Minibinder mutations against a Bacteroidota deaminase-reductase domain protein

The target is a bacterial bifunctional deaminase-reductase C-terminal domain-containing protein from Bacteroidota.

Target sequence: MKTILIFVSTLDGKVTKWGNPHVKLWSSHQDQDYYKNVWNESRLIVMGSTTFNAETFNPSTHHQLIVMTRQPDTYKGLQVPNQIEFTNESPAEIFTRFNNKGYEQMLVVGGPHIATSFLKEQLIDELWLTLEPKIFGTGGNFVTDVNLDINLHLIHCEKVNEQGTLITKYTVLKNKIKL

Starting minibinder sequence: MKELEKFFRQHGAEVYVDKDGNFFVYYKNKFIRVIGVAGKPSFIVFIDDINSDDPEEVKLQSKEEVKEKFLEVISR

Structure prediction before any mutation:
């Protein structure tokens, strides 16, 4: 199963504007259209509870949303079979479960804790990063404050507006460390 | 629903209400999401802070409990 991590960030790596989780307030129109197309083509989407709470996600028969939370029972009233699920499973457990169900692709849409956990377990095959030509100085980072040493190989870069929004795609290079 | 929106605004919060009636509440460095559970008098309240990596998620049983939780959160 191919796993893709998708983000939009500022040039200084901020995914929120000073703690405001509404990306649509500051992300370019071109990024929003691009993200909508990626979303509509995805059948399996994984997110953290921060991302889930930052906007409204309606149930859909076209894809399944997996919301990673330490408190899945809190969300029991929002669960919709085969459309919205809440879980405290690890990235590896989620990957194994959906790979065994025959899913070909998993889209990981963040937030930073989820992205970091998937990256640490070497479960991300590609990183799809939109860079907005902005600097916020403060806000959420697209990964948490932990030691990471992950090499990337650029496979796509496109300037999509005059301001200099970049849609980028990288292969995530995996370490062959036996632990 | 309008009762909660008015309450939050009266206490200095910025409130965004989407087309589906979901509340997104901003107060200083805090983000608060309030979700009504259909067919029940209960609410899911999500609380995040730029200075914390440990968001809080609670189920509350009334609008009064939501107001009390909001007041507690903004007083931190």
């Amino acid at each position: 199963m191919k796993t893709i991590l998708i983000f939009v960030s500022t040039l200084d790596g901020k995914v929120t504007k000073w703690g405001n989780p509404h990306v649509k307030l500051w992300s370019s129109h071109q990024d929003q259209d691009y993200y909508k197309n990626v979303w509509n083509e995805s059948r399996l989407i994984v997110m953290g509870s921060t991302t889930f709470n930052a906007e409204t996600f309606n149930p859909s028969t076209h894809h399944q949303l997996i919301v990673m939370t330490r408190q899945p029972d809190t969300y029991k009233g929002l669960q919709v079979p085969n459309q919205i699920e809440f879980t405290n499973e690890s990235p590896a457990e989620i990957f194994t479960r959906f790979n065994n169900k025959g899913y070909e692709q998993m889209l990981v849409v963040g937030g930073p804790h989820i992205a970091t956990s998937f990256l640490k377990e070497q479960l991300i095959d590609e990183l799809w990063l939109t860079l907005e030509p902005k600097i916020f100085g403060t806000g959420g980072n697209f990964v948490t404050d932990v030691n990471l040493d992950i090499n990337l190989h650029l496979i796509h870069c496109e300037k999509v507006n005059e301001q200099g929004t970049l849609i980028t795609k990288y292969t995530v290079l995996k370490n062959k460390i036996k632990l | 629903m309008k009762e909660l929106e008015k309450f939050f605004r009266q206490h200095g919060a910025e409130v965004y209400v989407d087309k589906d009636g979901n509340f997104f509440v901003y107060y200083k460095n805090k983000f608060i999401r309030v979700i009504g559970v259909a067919g029940k008098p209960s609410f899911i309240v999500f609380i995040d802070d730029i200075n914390s990596d440990d968001p809080e998620e609670v189920k509350l049983q009334s609008k009064e409990e939501v107001k009390e939780k909001f007041l507690e959160v903004i007083s931190r």

All structures and binding effects described here are computed predictions, and none has been measured experimentally.

1. Q: With the starting binder as the parent, what happens on changing phenylalanine 31 to aspartate and aspartate 54 to glutamate? A: The pair is predicted to be severely damaging, leaving no reliable binding pose. In the parent, Phe31 rests against target Pro21, Asn53 and Ala54, while Asp54 forms a salt bridge with target Arg70. Putting a charge in place of the ring plausibly spoils that packing, but the two effects cannot be separated.

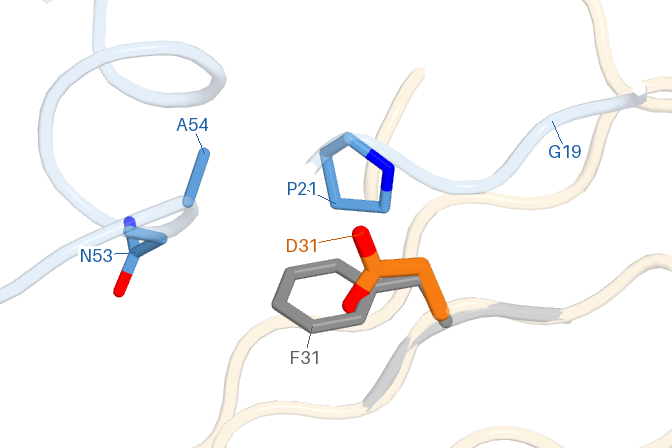
Phenylalanine 31 to aspartate is overlaid on the parent's pose near target Pro21, Asn53 and Ala54, with the old side chain gray, the new one orange and target residues blue. Throughout, dashed lines are the polar contacts of just the one model drawn; the discussion ignores those that don't recur across predictions.

2. Q: What is the effect of isoleucine 44 to arginine? A: This mutation is computed to be highly unfavorable. Ile44, on the binder's fourth strand, packs against target Thr74, Tyr75 and Leu78. The mutant cannot be placed with confidence, probably because a long, charged side chain suits this largely nonpolar patch poorly.

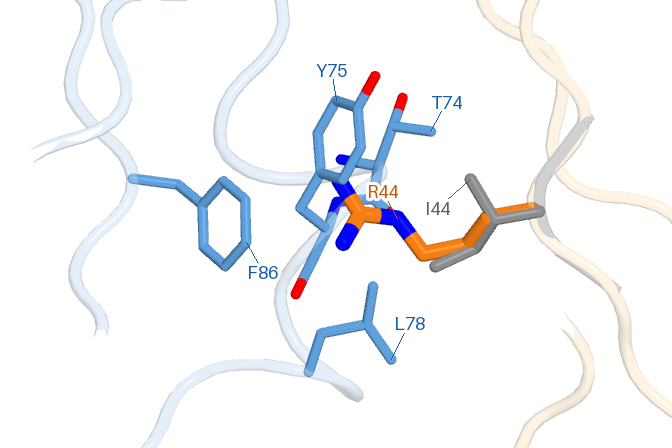
Isoleucine 44 to arginine is overlaid on the parent's pose beside target Thr74, Tyr75 and Leu78.

3. Q: How does the binder fare with phenylalanine 24 to threonine plus arginine 33 to glutamine? A: The combination is predicted to be very damaging, and its position on the target is uncertain. The parent's Phe24 lies against target His22, Ala54 and Glu55, and its Arg33 hydrogen-bonds to the backbone of target Asn53 and Glu55. Both replacements are shorter, so either could fall short of its partners.

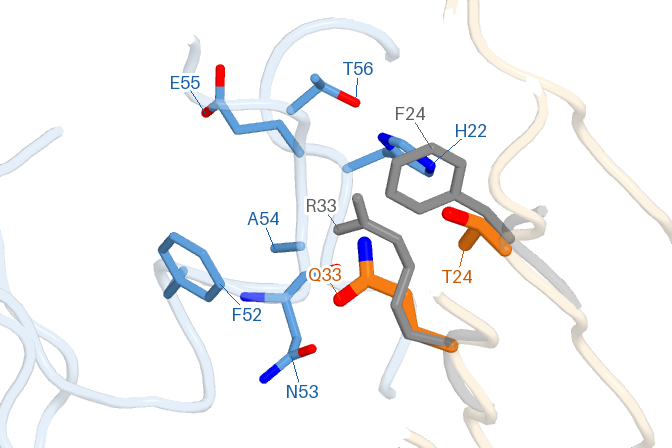
Arginine 33 to glutamine and phenylalanine 24 to threonine are overlaid on the parent's pose near target His22, Asn53, Ala54 and Glu55.

4. Q: What follows from phenylalanine 46 to glutamine? A: The change is computed to be strongly unfavorable, with no dependable model of the complex. From the fourth strand, the parent's Phe46 covers target Ser49, Thr50 and Asn53. Although these helix residues are polar, they seem better served by a broad ring than by a flexible amide.

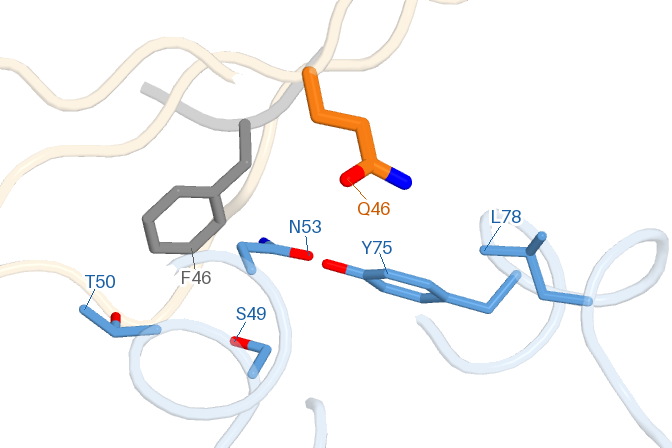
Phenylalanine 46 to glutamine is shown with target Ser49, Thr50 and Asn53.

5. Q: What about arginine 33 to tyrosine together with aspartate 53 to histidine? A: Together they are predicted to be severely damaging, and no convincing pose emerges. Tyrosine is unlikely to reproduce the hydrogen bonds from binder Arg33 to the target backbone. However, binder Asp53 touches target His113 in the parent, so its replacement may also contribute.

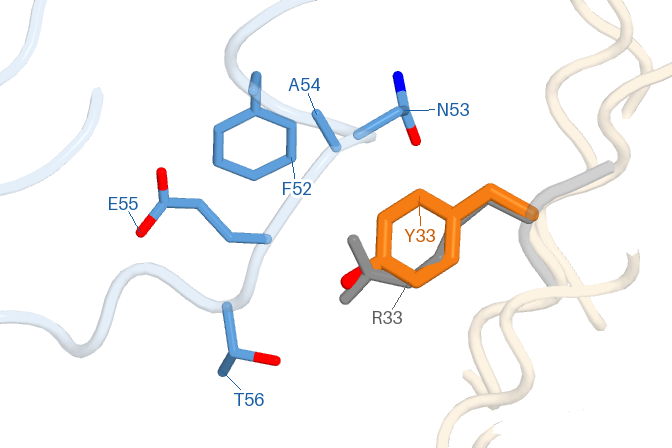
Arginine 33 to tyrosine is overlaid on the parent's pose beside target Asn53, Glu55 and Thr56.

6. Q: What does arginine 33 to lysine do on its own? A: It is computed to be highly unfavorable, leaving the binder without a reliable placement. Lysine keeps the positive charge but lacks the flat guanidinium group that lets arginine donate hydrogen bonds in several directions. The backbone of target Asn53 and Glu55 apparently calls for that geometry.

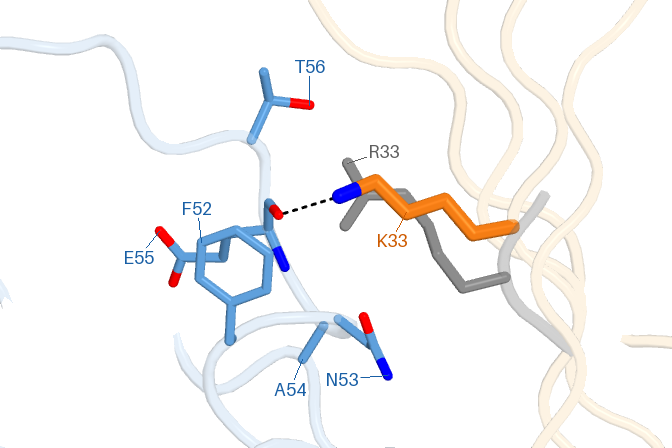
Arginine 33 to lysine is shown with target Asn53, Glu55 and Thr56.

7. Q: How do phenylalanine 24 to tyrosine and aspartate 54 to glutamate affect the design? A: Though conservative, the pair is predicted to be very damaging, with no trustworthy pose. The added hydroxyl may crowd target His22, Ala54 or Glu55, or the longer acid may fit poorly near target Arg70. Glu54 also appears in mutant 1 but is never tested alone, so the cause remains open.

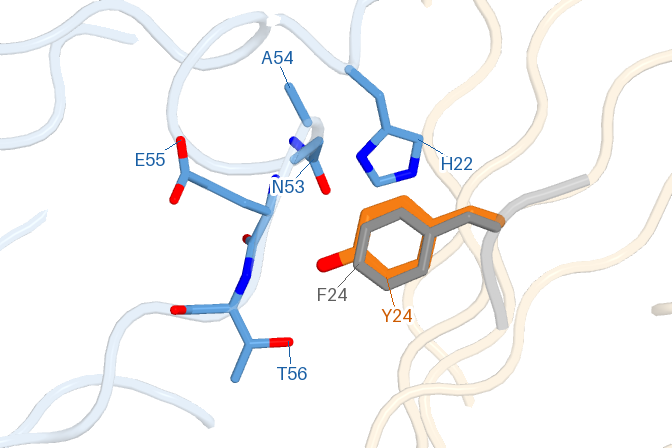
Phenylalanine 24 to tyrosine is overlaid on the parent's pose near target His22, Ala54 and Glu55.

8. Q: What is the effect of aspartate 20 to asparagine? A: This mutation is predicted to be strongly advantageous, and the mutant becomes the parent. Asp20, in a binder loop, only grazes target Thr56 and Asn58, whereas Asn20 hydrogen-bonds to Asn58. An amide can donate as well as accept hydrogen bonds, which may explain the gain. Binder Asp18 also settles against target Thr56, while contacts lapse between binder Phe31, Phe46 and Asp53 and target Ala54, Ser49 and His113, respectively.

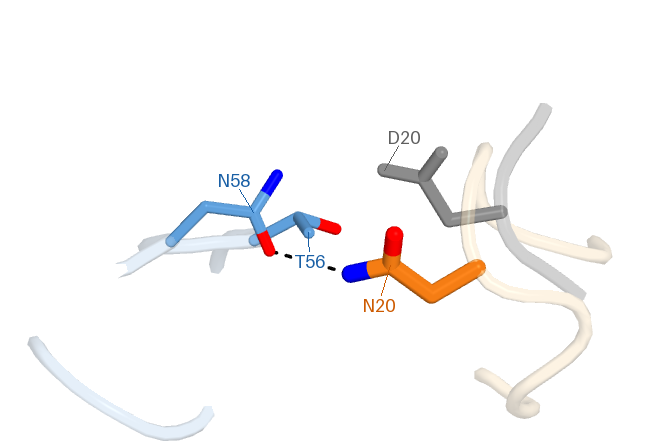
Aspartate 20 to asparagine is shown with target Thr56 and Asn58.

9. Q: What follows from tyrosine 16 to glutamate? A: The change is computed to be favorable and joins Asn20 in the parent. Tyr16, on the binder's first strand, has no lasting contact with the target, but Glu16 hydrogen-bonds to target His22, whose ring is a natural partner for a carboxylate. Binder Arg33 also gains a hydrogen bond to target Thr56, and both additions may help.

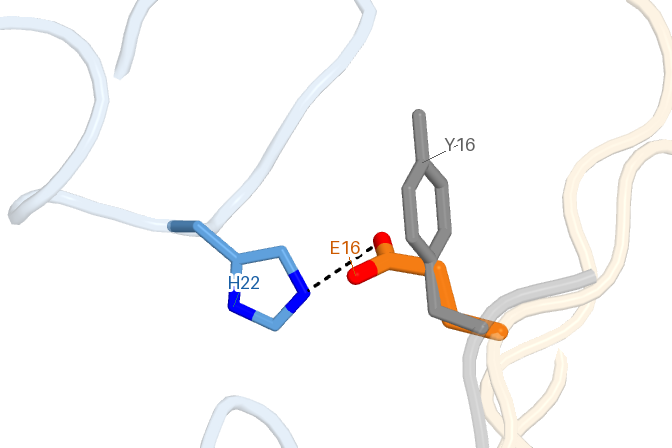
Tyrosine 16 to glutamate is shown with target His22.

10. Q: How does the binder fare with asparagine 29 to isoleucine? A: The mutation is predicted to be severely damaging, and the bound arrangement becomes uncertain. Contacts do not explain this, since binder Asn29 makes no consistent ones with the target. Its loop may need a backbone shape that asparagine adopts more easily than branched isoleucine.

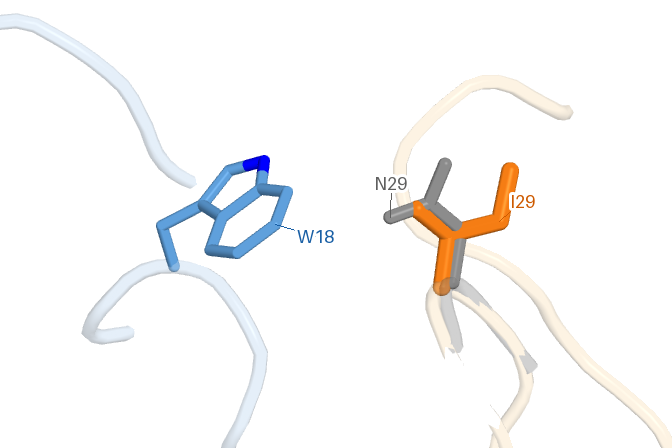
Asparagine 29 to isoleucine is overlaid on the parent's pose with target Trp18.

11. Q: What does valine 58 to histidine do? A: It is computed to be unfavorable, though less so than the previous mutation. Both side chains merely brush target Thr74, so the contacts offer no explanation. Valine's preference for sheets may help support the binder's fifth strand.

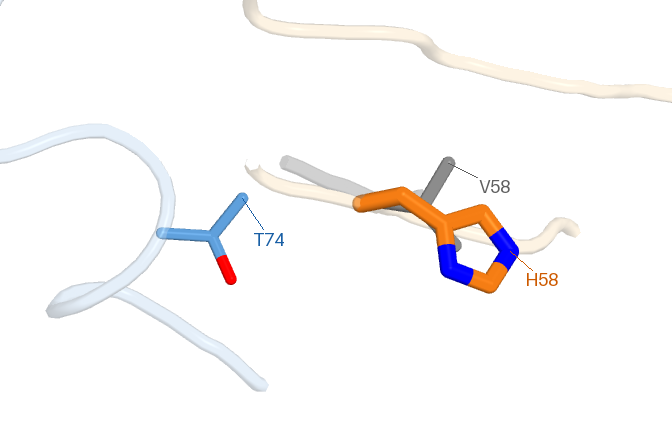
Valine 58 to histidine is shown with target Thr74.

12. Q: What about arginine 33 to leucine combined with glutamate 57 to methionine? A: This pairing is predicted to be very damaging and yields no credible pose. The parent's Glu57 hydrogen-bonds to target Ser49, Thr69 and Tyr75, and its Arg33 to target Asn53, Glu55 and Thr56. Nonpolar replacements would be expected to dismantle both networks, though each mutation's share is unknown.

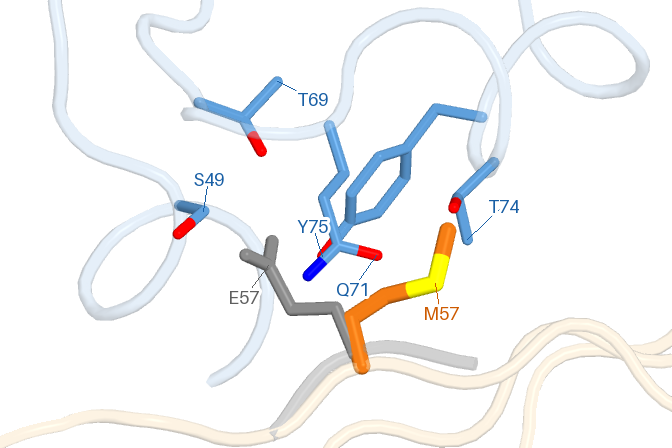
Glutamate 57 to methionine is overlaid on the parent's pose among target Ser49, Thr69 and Tyr75.

13. Q: How do aspartate 48 to methionine and lysine 59 to arginine affect the design? A: They are predicted to be tolerated, with no clear change, so the parent stays. Binder Asp48 and Lys59 hardly reach target Thr50 and Thr74, respectively. In the mutant, Met48 packs against Thr50, while Arg59 hydrogen-bonds to the backbone of target Thr74 and Lys76 and leans on Lys76. The cost of ordering flexible side chains may offset these extra contacts.

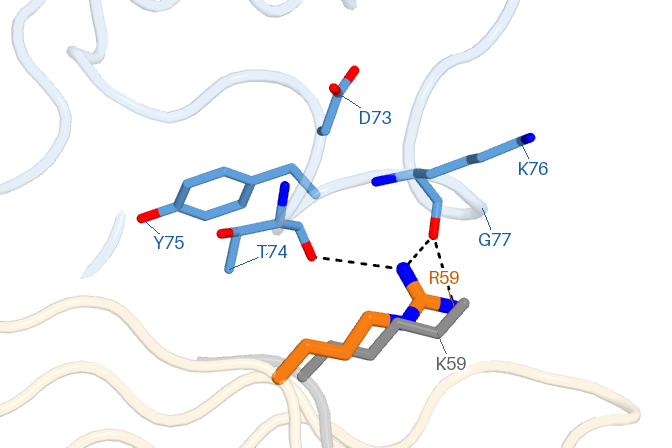
Lysine 59 to arginine is shown with target Thr74 and Lys76.

14. Q: What happens with isoleucine 44 to valine plus lysine 59 to leucine? A: The pair is computed to be favorable, and both mutations pass into the parent. Binder Val44 meets target Thr74, Tyr75 and Leu78 just as isoleucine does, and Leu59, like lysine, only skims Thr74. The unchanged contacts do not account for the gain, and neither mutation can be credited alone.

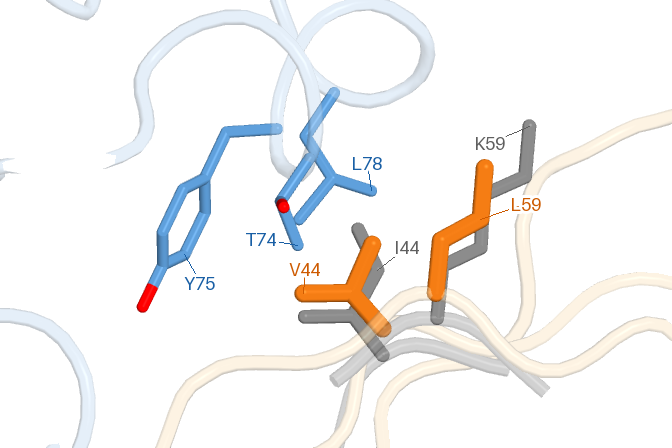
Isoleucine 44 to valine and lysine 59 to leucine are shown with target Thr74, Tyr75 and Leu78.

15. Q: What is the effect of isoleucine 35 to methionine? A: It is computed to be about neutral and is not carried forward. On the binder's third strand, Met35 keeps isoleucine's contact with target Leu78 and also reaches target Phe52. Meanwhile, the salt bridge from binder Asp54 to target Arg70 disappears. These changes may cancel, or neither may matter much.

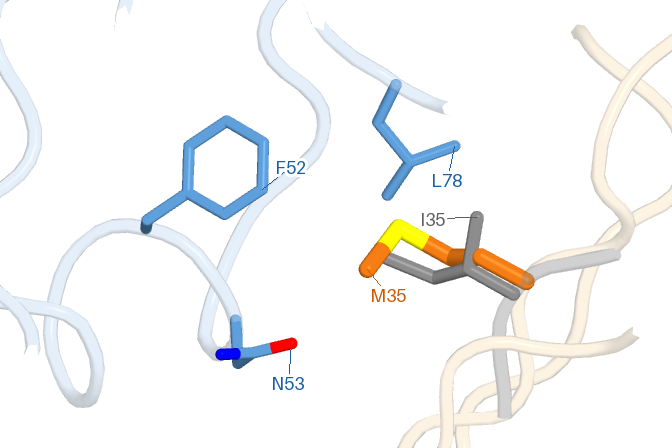
Isoleucine 35 to methionine is shown with target Phe52 and Leu78.

16. Q: What follows from phenylalanine 46 to valine? A: This mutation is predicted to be severely damaging. The parent's Phe46 spans target Thr50 and Asn53, but Val46 reaches only Asn53, and binder Arg33 loses its hydrogen bond to target Thr56. Taken with the glutamine mutant, this suggests that the ring's size and shape matter beyond its nonpolar character.

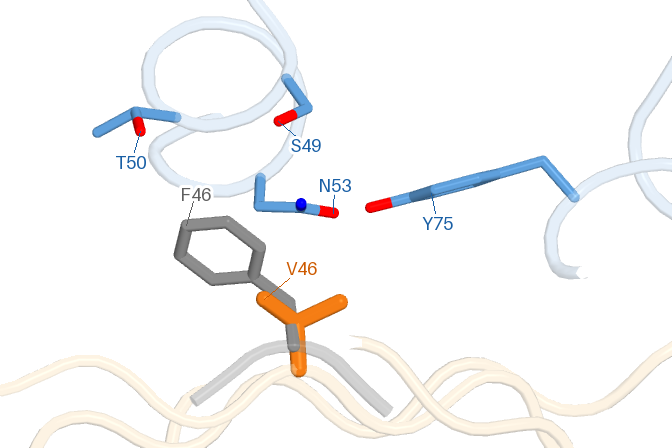
Phenylalanine 46 to valine is shown with target Thr50 and Asn53.

The best design overall is mutant 14, which carries tyrosine 16 to glutamate, aspartate 20 to asparagine, isoleucine 44 to valine and lysine 59 to leucine. It is computed to be far more favorable than the starting binder, and its interface is modelled with confidence.

Final sequence: MKELEKFFRQHGAEVEVDKNGNFFVYYKNKFIRVIGVAGKPSFVVFIDDINSDDPEEVLLQSKEEVKEKFLEVISR

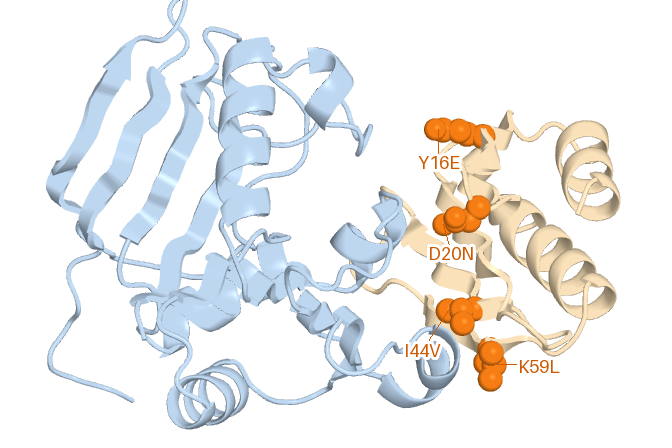
The final complex is shown with the target pale blue, the binder pale orange and the side chains that differ from the start as orange spheres.

The predictions favor a binder that lays its strands across the target's helix and loop from Ser49 to Asn58. The clearest requirements are arginine at binder position 33, for hydrogen bonds to the target's Asn53 backbone and Thr56, and phenylalanine at 46, to cover target Thr50 and Asn53. At 44 they favor a compact nonpolar side chain facing target Thr74, Tyr75 and Leu78. The binder's aromatic Phe24 and Phe31 and acidic Asp54 and Glu57 also appear worth keeping, although they are changed only in double mutants.

Around this core, the predictions favor asparagine at binder position 20, paired with target Asn58. They also favor glutamate at 16, even though its bond to target His22 is not among the final design's steady contacts, and Val44 with Leu59 as a pair. They argue against lysine at 33, arginine at 44, glutamine or valine at 46, and the assumption that residues with little target contact, such as binder Asn29 and Val58, are free to change. Extra contacts alone, as at binder positions 35, 48 and 59, do not guarantee better predicted binding.